# Designing a minibinder for a rhodanese domain-containing protein

Our target is a rhodanese domain-containing protein from Burkholderiaceae, or possibly one domain of it.

Target sequence: MSTLDQLYAKADERRAQGALNYAGALLPVEAFELLQLDPSARLVDVRTRAELDWIGRPLVGDGQYLHLEWTRYPGGVPNAEFVNELKAALPAADTPILFLCRSAARSKLAAVASAQAGYTKAFDLLEGFEGTKDAEGHRKTVDGWCFRKLPWIGA

Starting binder: MLSGREILRLALRDLRESALELRRDLLRRIRRAAERGDPRERRRLMRFMDENFAGKAREYFKGDPEALRIAEEIEREYEELRRRYG

Every structure and outcome you'll see comes from a computer prediction, with nothing measured in the lab.

## 1. E21L

So here's the deal with the E21L variant: it is predicted to bind the target far worse. In the starting design, our running best, Glu21 on the binder's first helix forms salt bridges with the target's Arg102, Lys133 and Arg139. With leucine, the model finds no reliable way to dock the binder. That positive patch probably needs a negative partner, and leucine has no charge to offer.

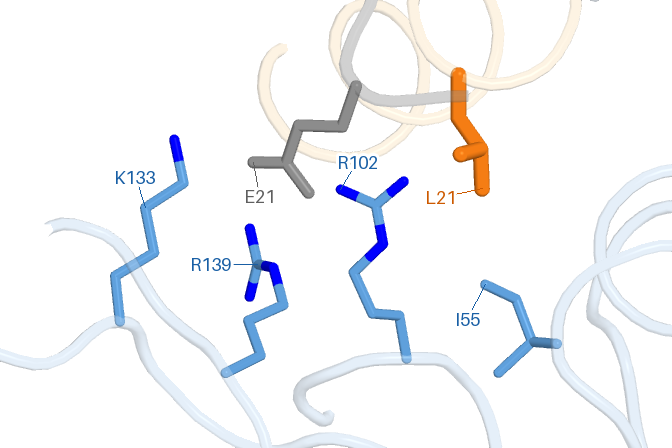
E21L beside target Arg102, Lys133 and Arg139, with the old side chain gray, the new one orange and target residues blue. Dashes in these pictures mark polar contacts in a single prediction; some don't hold up in repeat predictions, and the text doesn't count them.

## 2. S18K and Y60I

Put simply, S18K with Y60I makes this binder stick far less tightly in the prediction. Binder Ser18 hydrogen-bonds to target Glu51 and sits against Arg102, while Tyr60, on the binder's third helix, rests on the target's Tyr73–Gly75 loop. The variant has no dependable placement. Lysine may crowd and repel Arg102, or isoleucine may fall short of the loop; we can't separate the two.

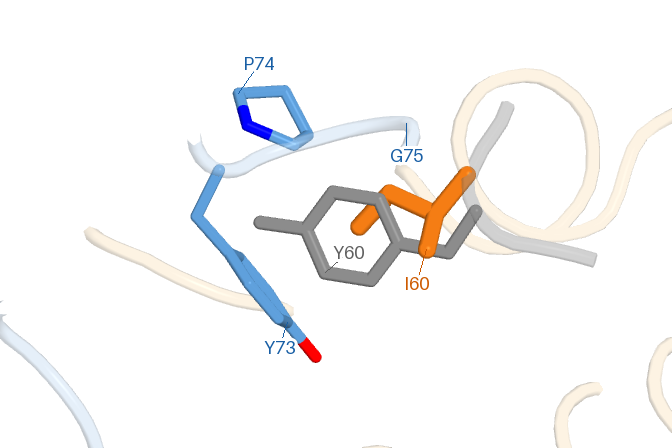
Y60I near target Tyr73, Pro74 and Gly75.

## 3. L15A and E21F

Status of L15A with E21F: predicted affinity sharply diminished versus the running best. Binder Leu15 normally leans on target Thr71 and Arg106, and alanine has much less reach. Phenylalanine, meanwhile, removes the charge at binder position 21 again. No convincing complex emerges. Losing that charge could be enough, so we learn little about Leu15 itself.

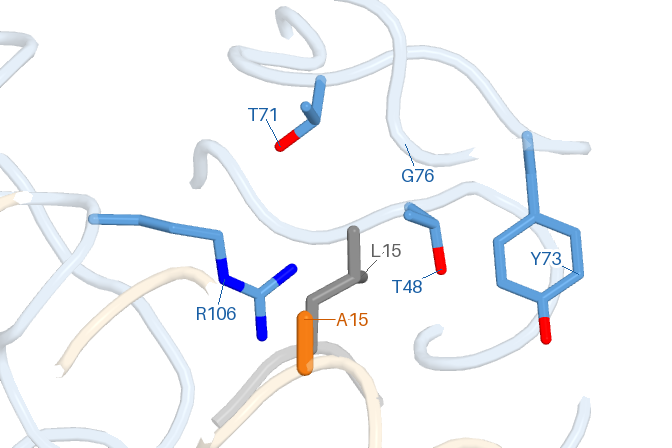
L15A near target Thr71, Tyr73 and Arg106.

## 4. E17Y and E21S

Here's the deal with E17Y plus E21S: modelled binding is far worse. Binder Glu17 sits a helical turn from Glu21, and both pair with target Arg102 and Arg139. With both acids gone, the binder's position becomes uncertain. Notice that serine is polar but neutral, which hints that polarity alone can't satisfy this patch, though the tyrosine confounds that reading.

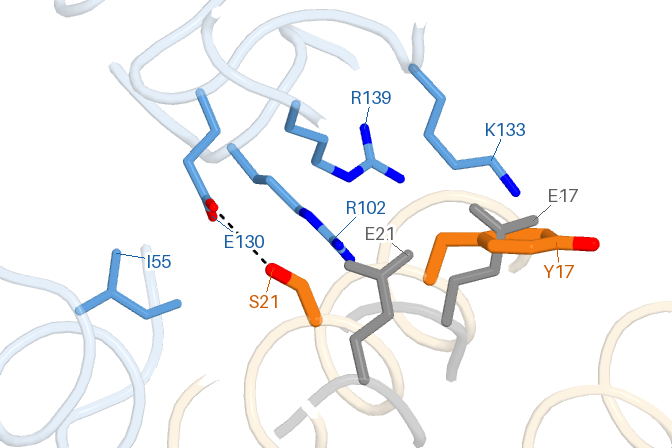
E17Y and E21S near target Arg102, Lys133 and Arg139.

## 5. S18H and E59V

Put simply, S18H with E59V is expected to loosen the binder's hold drastically. We're back at the binder serine beside target Glu51 and Arg102, while Glu59, on the binder's third helix, touches target Gly75. The model can't settle on a binding mode. Both variants that enlarge Ser18 fare badly, suggesting tight quarters, but each carries a second substitution.

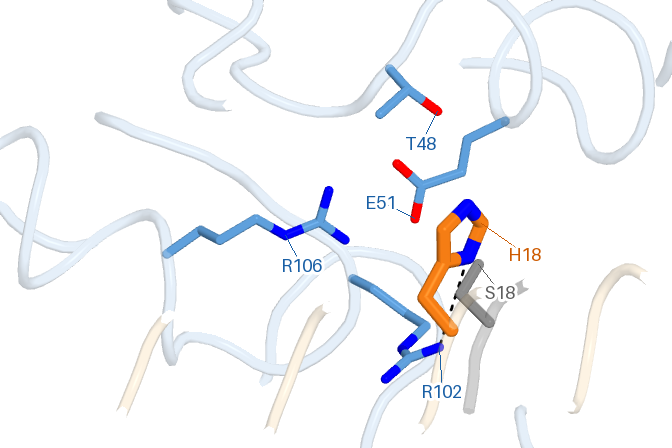
S18H near target Glu51, Arg102 and Arg106.

## 6. L10A and A19P

Status of L10A with A19P: computed affinity far below the running best. Both sit on the binder's first helix, where Leu10 only grazes target Ala105 and Ala19 makes no lasting contact. Yet the variant has no trustworthy docking, so contacts explain little. Proline is my suspect, since it lacks a backbone amide hydrogen and could kink this helix.

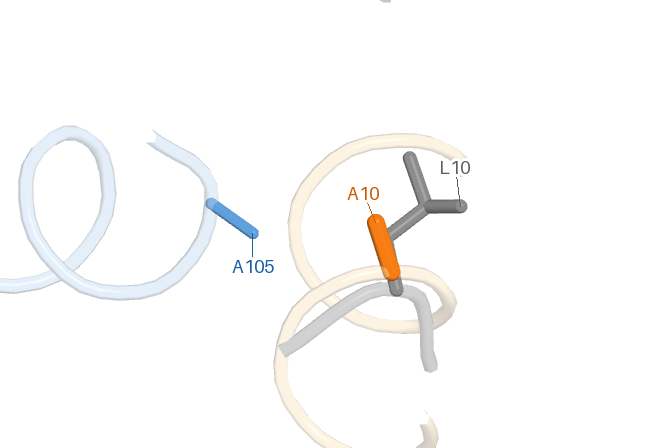
L10A near target Ala105.

## 7. L26F

So here's the deal with L26F: it is predicted to bind worse. Binder Leu26, on the first helix, lies against target Trp54, and phenylalanine does too. But elsewhere, binder Asp25 loses its hydrogen bond to Trp54, Glu17 its salt bridge to target Arg102, and Leu8 its contact with target Leu109. The bulkier ring may nudge the whole helix out of place.

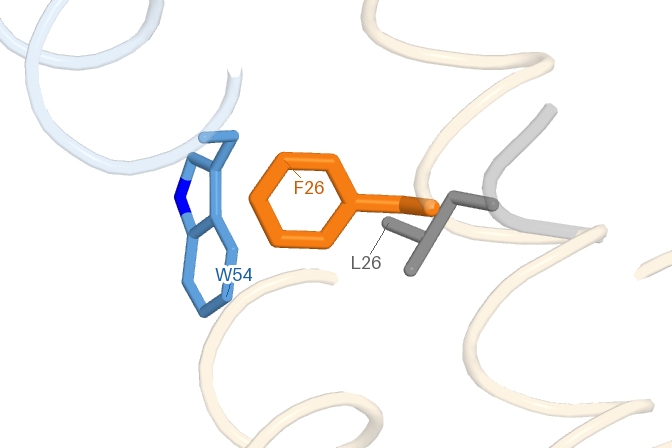
L26F beside target Trp54.

## 8. E17Y

Put simply, E17Y alone makes this binder stick far less tightly, according to the model. Tyrosine can't reproduce the salt bridges from binder Glu17 to target Arg102 and Arg139, and no credible complex appears. This isolates half of variant 4: even with Glu21 intact, the substitution is damaging, plausibly through lost charge, added bulk or both.

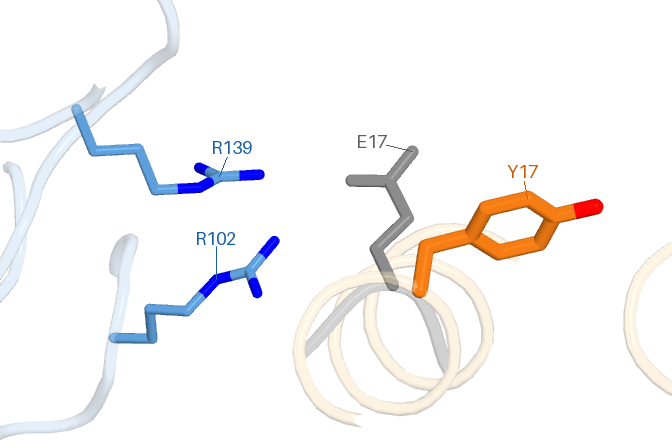
E17Y near target Arg102 and Arg139.

## 9. L45I and F48L

Status of L45I with F48L: predicted affinity greatly diminished. We're now on the binder's second helix, where Leu45 contacts target Trp54, and Phe48 covers Asp53 and Trp54. Both replacements stay hydrophobic, yet the model no longer places the binder reliably. Shape seems to matter here, though this pair can't tell us which change is responsible.

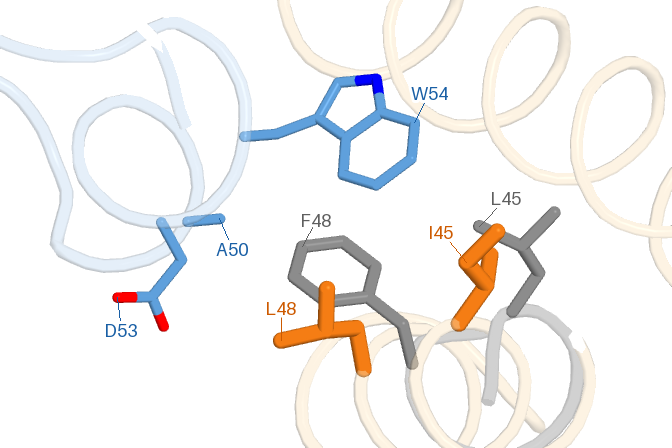
L45I and F48L near target Ala50, Asp53 and Trp54.

## 10. A19S

Here's the deal with A19S: it is expected to bind about the same, so we keep the starting design. Neither alanine nor serine at this binder position makes a persistent contact with the target. A small polar group is tolerated, then, which fits the idea that proline troubled the backbone in variant 6, without proving it.

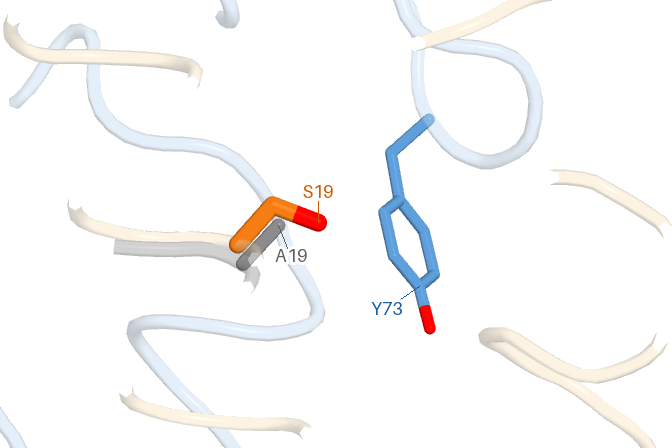
A19S with target Tyr73.

## 11. A11T

Put simply, A11T makes the predicted grip far weaker. Binder Ala11, on the first helix, nestles against Ala105, Arg106 and Leu109 of a target helix. With threonine, the docking becomes unreliable. Threonine branches right next to the backbone, which may be awkward where two helices meet closely, and it also favors helix formation less than alanine does.

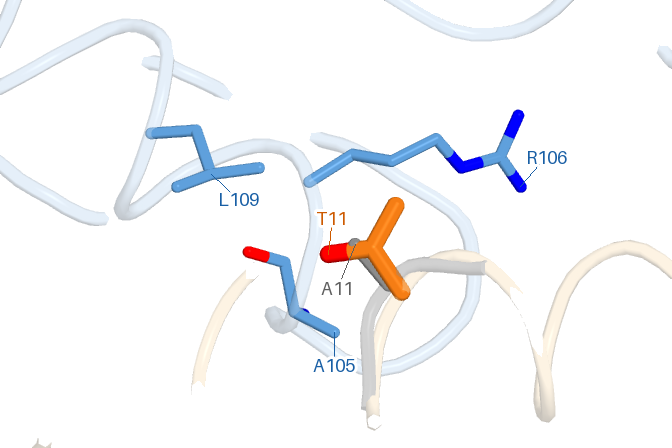
A11T beside target Ala105, Arg106 and Leu109.

## 12. I7L

Status of I7L: predicted affinity improved over the running best. Binder position 7, early in the first helix, contacts target Lys108 and Leu109 both before and after, so new partners don't explain the gain. Leucine branches farther from the backbone and may suit the helix or that surface better. We carry I7L forward.

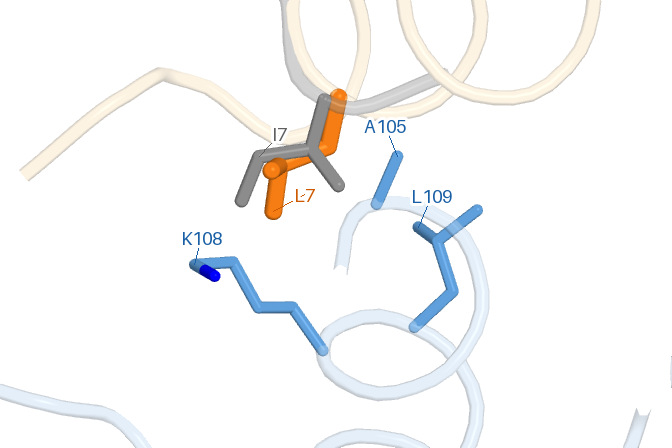
I7L beside target Ala105, Lys108 and Leu109.

## 13. D25L and L45I

So here's the deal with D25L plus L45I: this variant is predicted to bind far better. Binder Asp25 hydrogen-bonds to target Trp54 and lies against it, whereas Leu25 just brushes Trp54 and Ile55. Binder Ile45 keeps the Trp54 contact that leucine had.

The gains appear elsewhere. Binder Arg29 now hydrogen-bonds to the backbone of target Trp54, and Arg44 settles against that tryptophan. Binder Met1 forms a backbone-to-backbone hydrogen bond with target Gly18. In exchange, binder Leu22 leaves target Glu51, and Phe48 leaves target Ala50 and Asp53.

The binder seems to reseat around the tryptophan, and neither substitution can claim that alone. Since isoleucine is tolerated here, F48L looks the likelier problem in variant 9. Both substitutions join I7L in the running best.

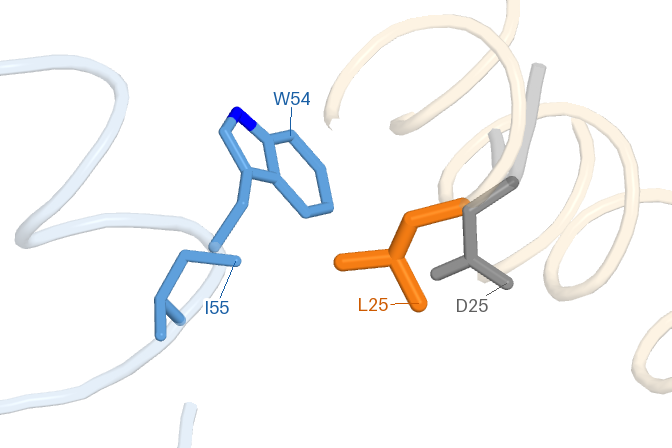
D25L beside target Trp54 and Ile55.

## 14. R29F

Put simply, R29F makes this binder stick less tightly in the model. Arg29, on the binder's first helix, rests on target Trp54 and hydrogen-bonds to the backbones of Trp54 and Ala155. Phenylalanine keeps the packing but can't donate those bonds, which probably explains the decline. Binder Met1 also loses touch with target Ala19. We keep the arginine.

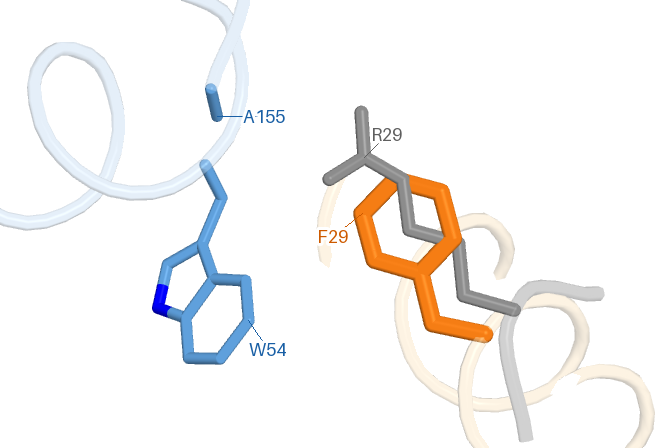
R29F near target Trp54 and Ala155.

## 15. A11R and L25Y

Status of A11R with L25Y: computed affinity diminished versus the running best. Binder position 11 trades target Ala105 and Arg106 for Leu109, while binder Tyr25 rests on target Ile55. Some contacts appear, including a hydrogen bond from binder Ser18 to target Arg102. But binder Met1, Leu7 and Leu8 lose target Leu20, Lys108 and Leu109, respectively.

Arginine may pry that end of the helix away, although tyrosine could contribute. This variant still docks, so size alone seems not to explain threonine's effect at position 11. Neither substitution stays.

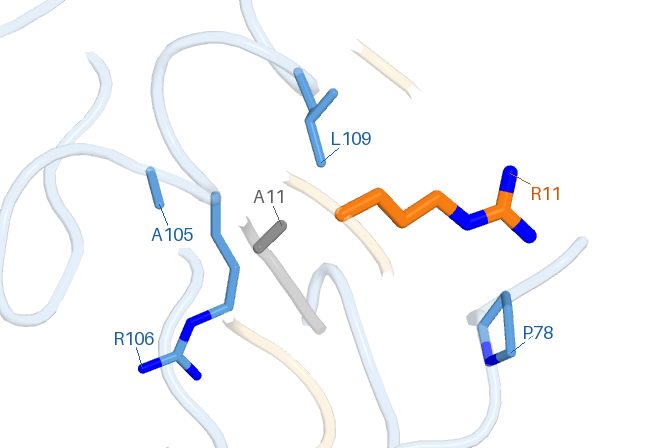
A11R near target Ala105, Arg106 and Leu109.

## What this target wants

The overall best is variant 13, carrying I7L, D25L and L45I. Its interface is modelled with confidence, and it is predicted to bind far better than the starting design.

Final binder: MLSGRELLRLALRDLRESALELRRLLLRRIRRAAERGDPRERRRIMRFMDENFAGKAREYFKGDPEALRIAEEIEREYEELRRRYG

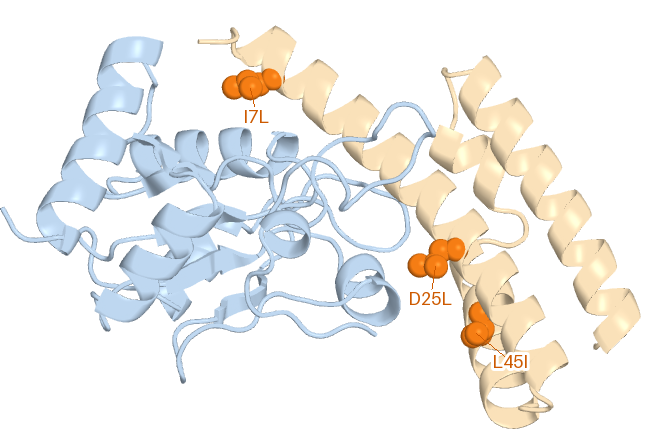
The whole final complex, with the target pale blue, the binder pale orange and side chains that differ from the start as orange spheres.

So what do the predictions favor? First, negative charge facing the target's basic patch. Keep binder Glu17 and Glu21 opposite target Arg102 and Arg139. Binder Asp14, though never varied, also pairs with target Arg102 and Arg106.

Second, a well-fitted pocket for target Trp54, built from binder Leu22, Leu26, Arg29, Arg44, Ile45 and Phe48. The predictions favor Leu25 and Ile45 as a pair, and an arginine at 29 that can hydrogen-bond to the target's backbone.

Third, a close fit along the target helix from Ala105 to Leu109, with leucine at binder position 7 and alanine at 11. With less direct evidence, they also favor a small polar residue at binder position 18 and aromatics against the target's Tyr73–Gly75 loop.

What should you avoid? The predictions argue against neutral replacements for those two glutamates, phenylalanine at binder position 26 or 29, threonine at 11 and, more tentatively, proline within the first helix.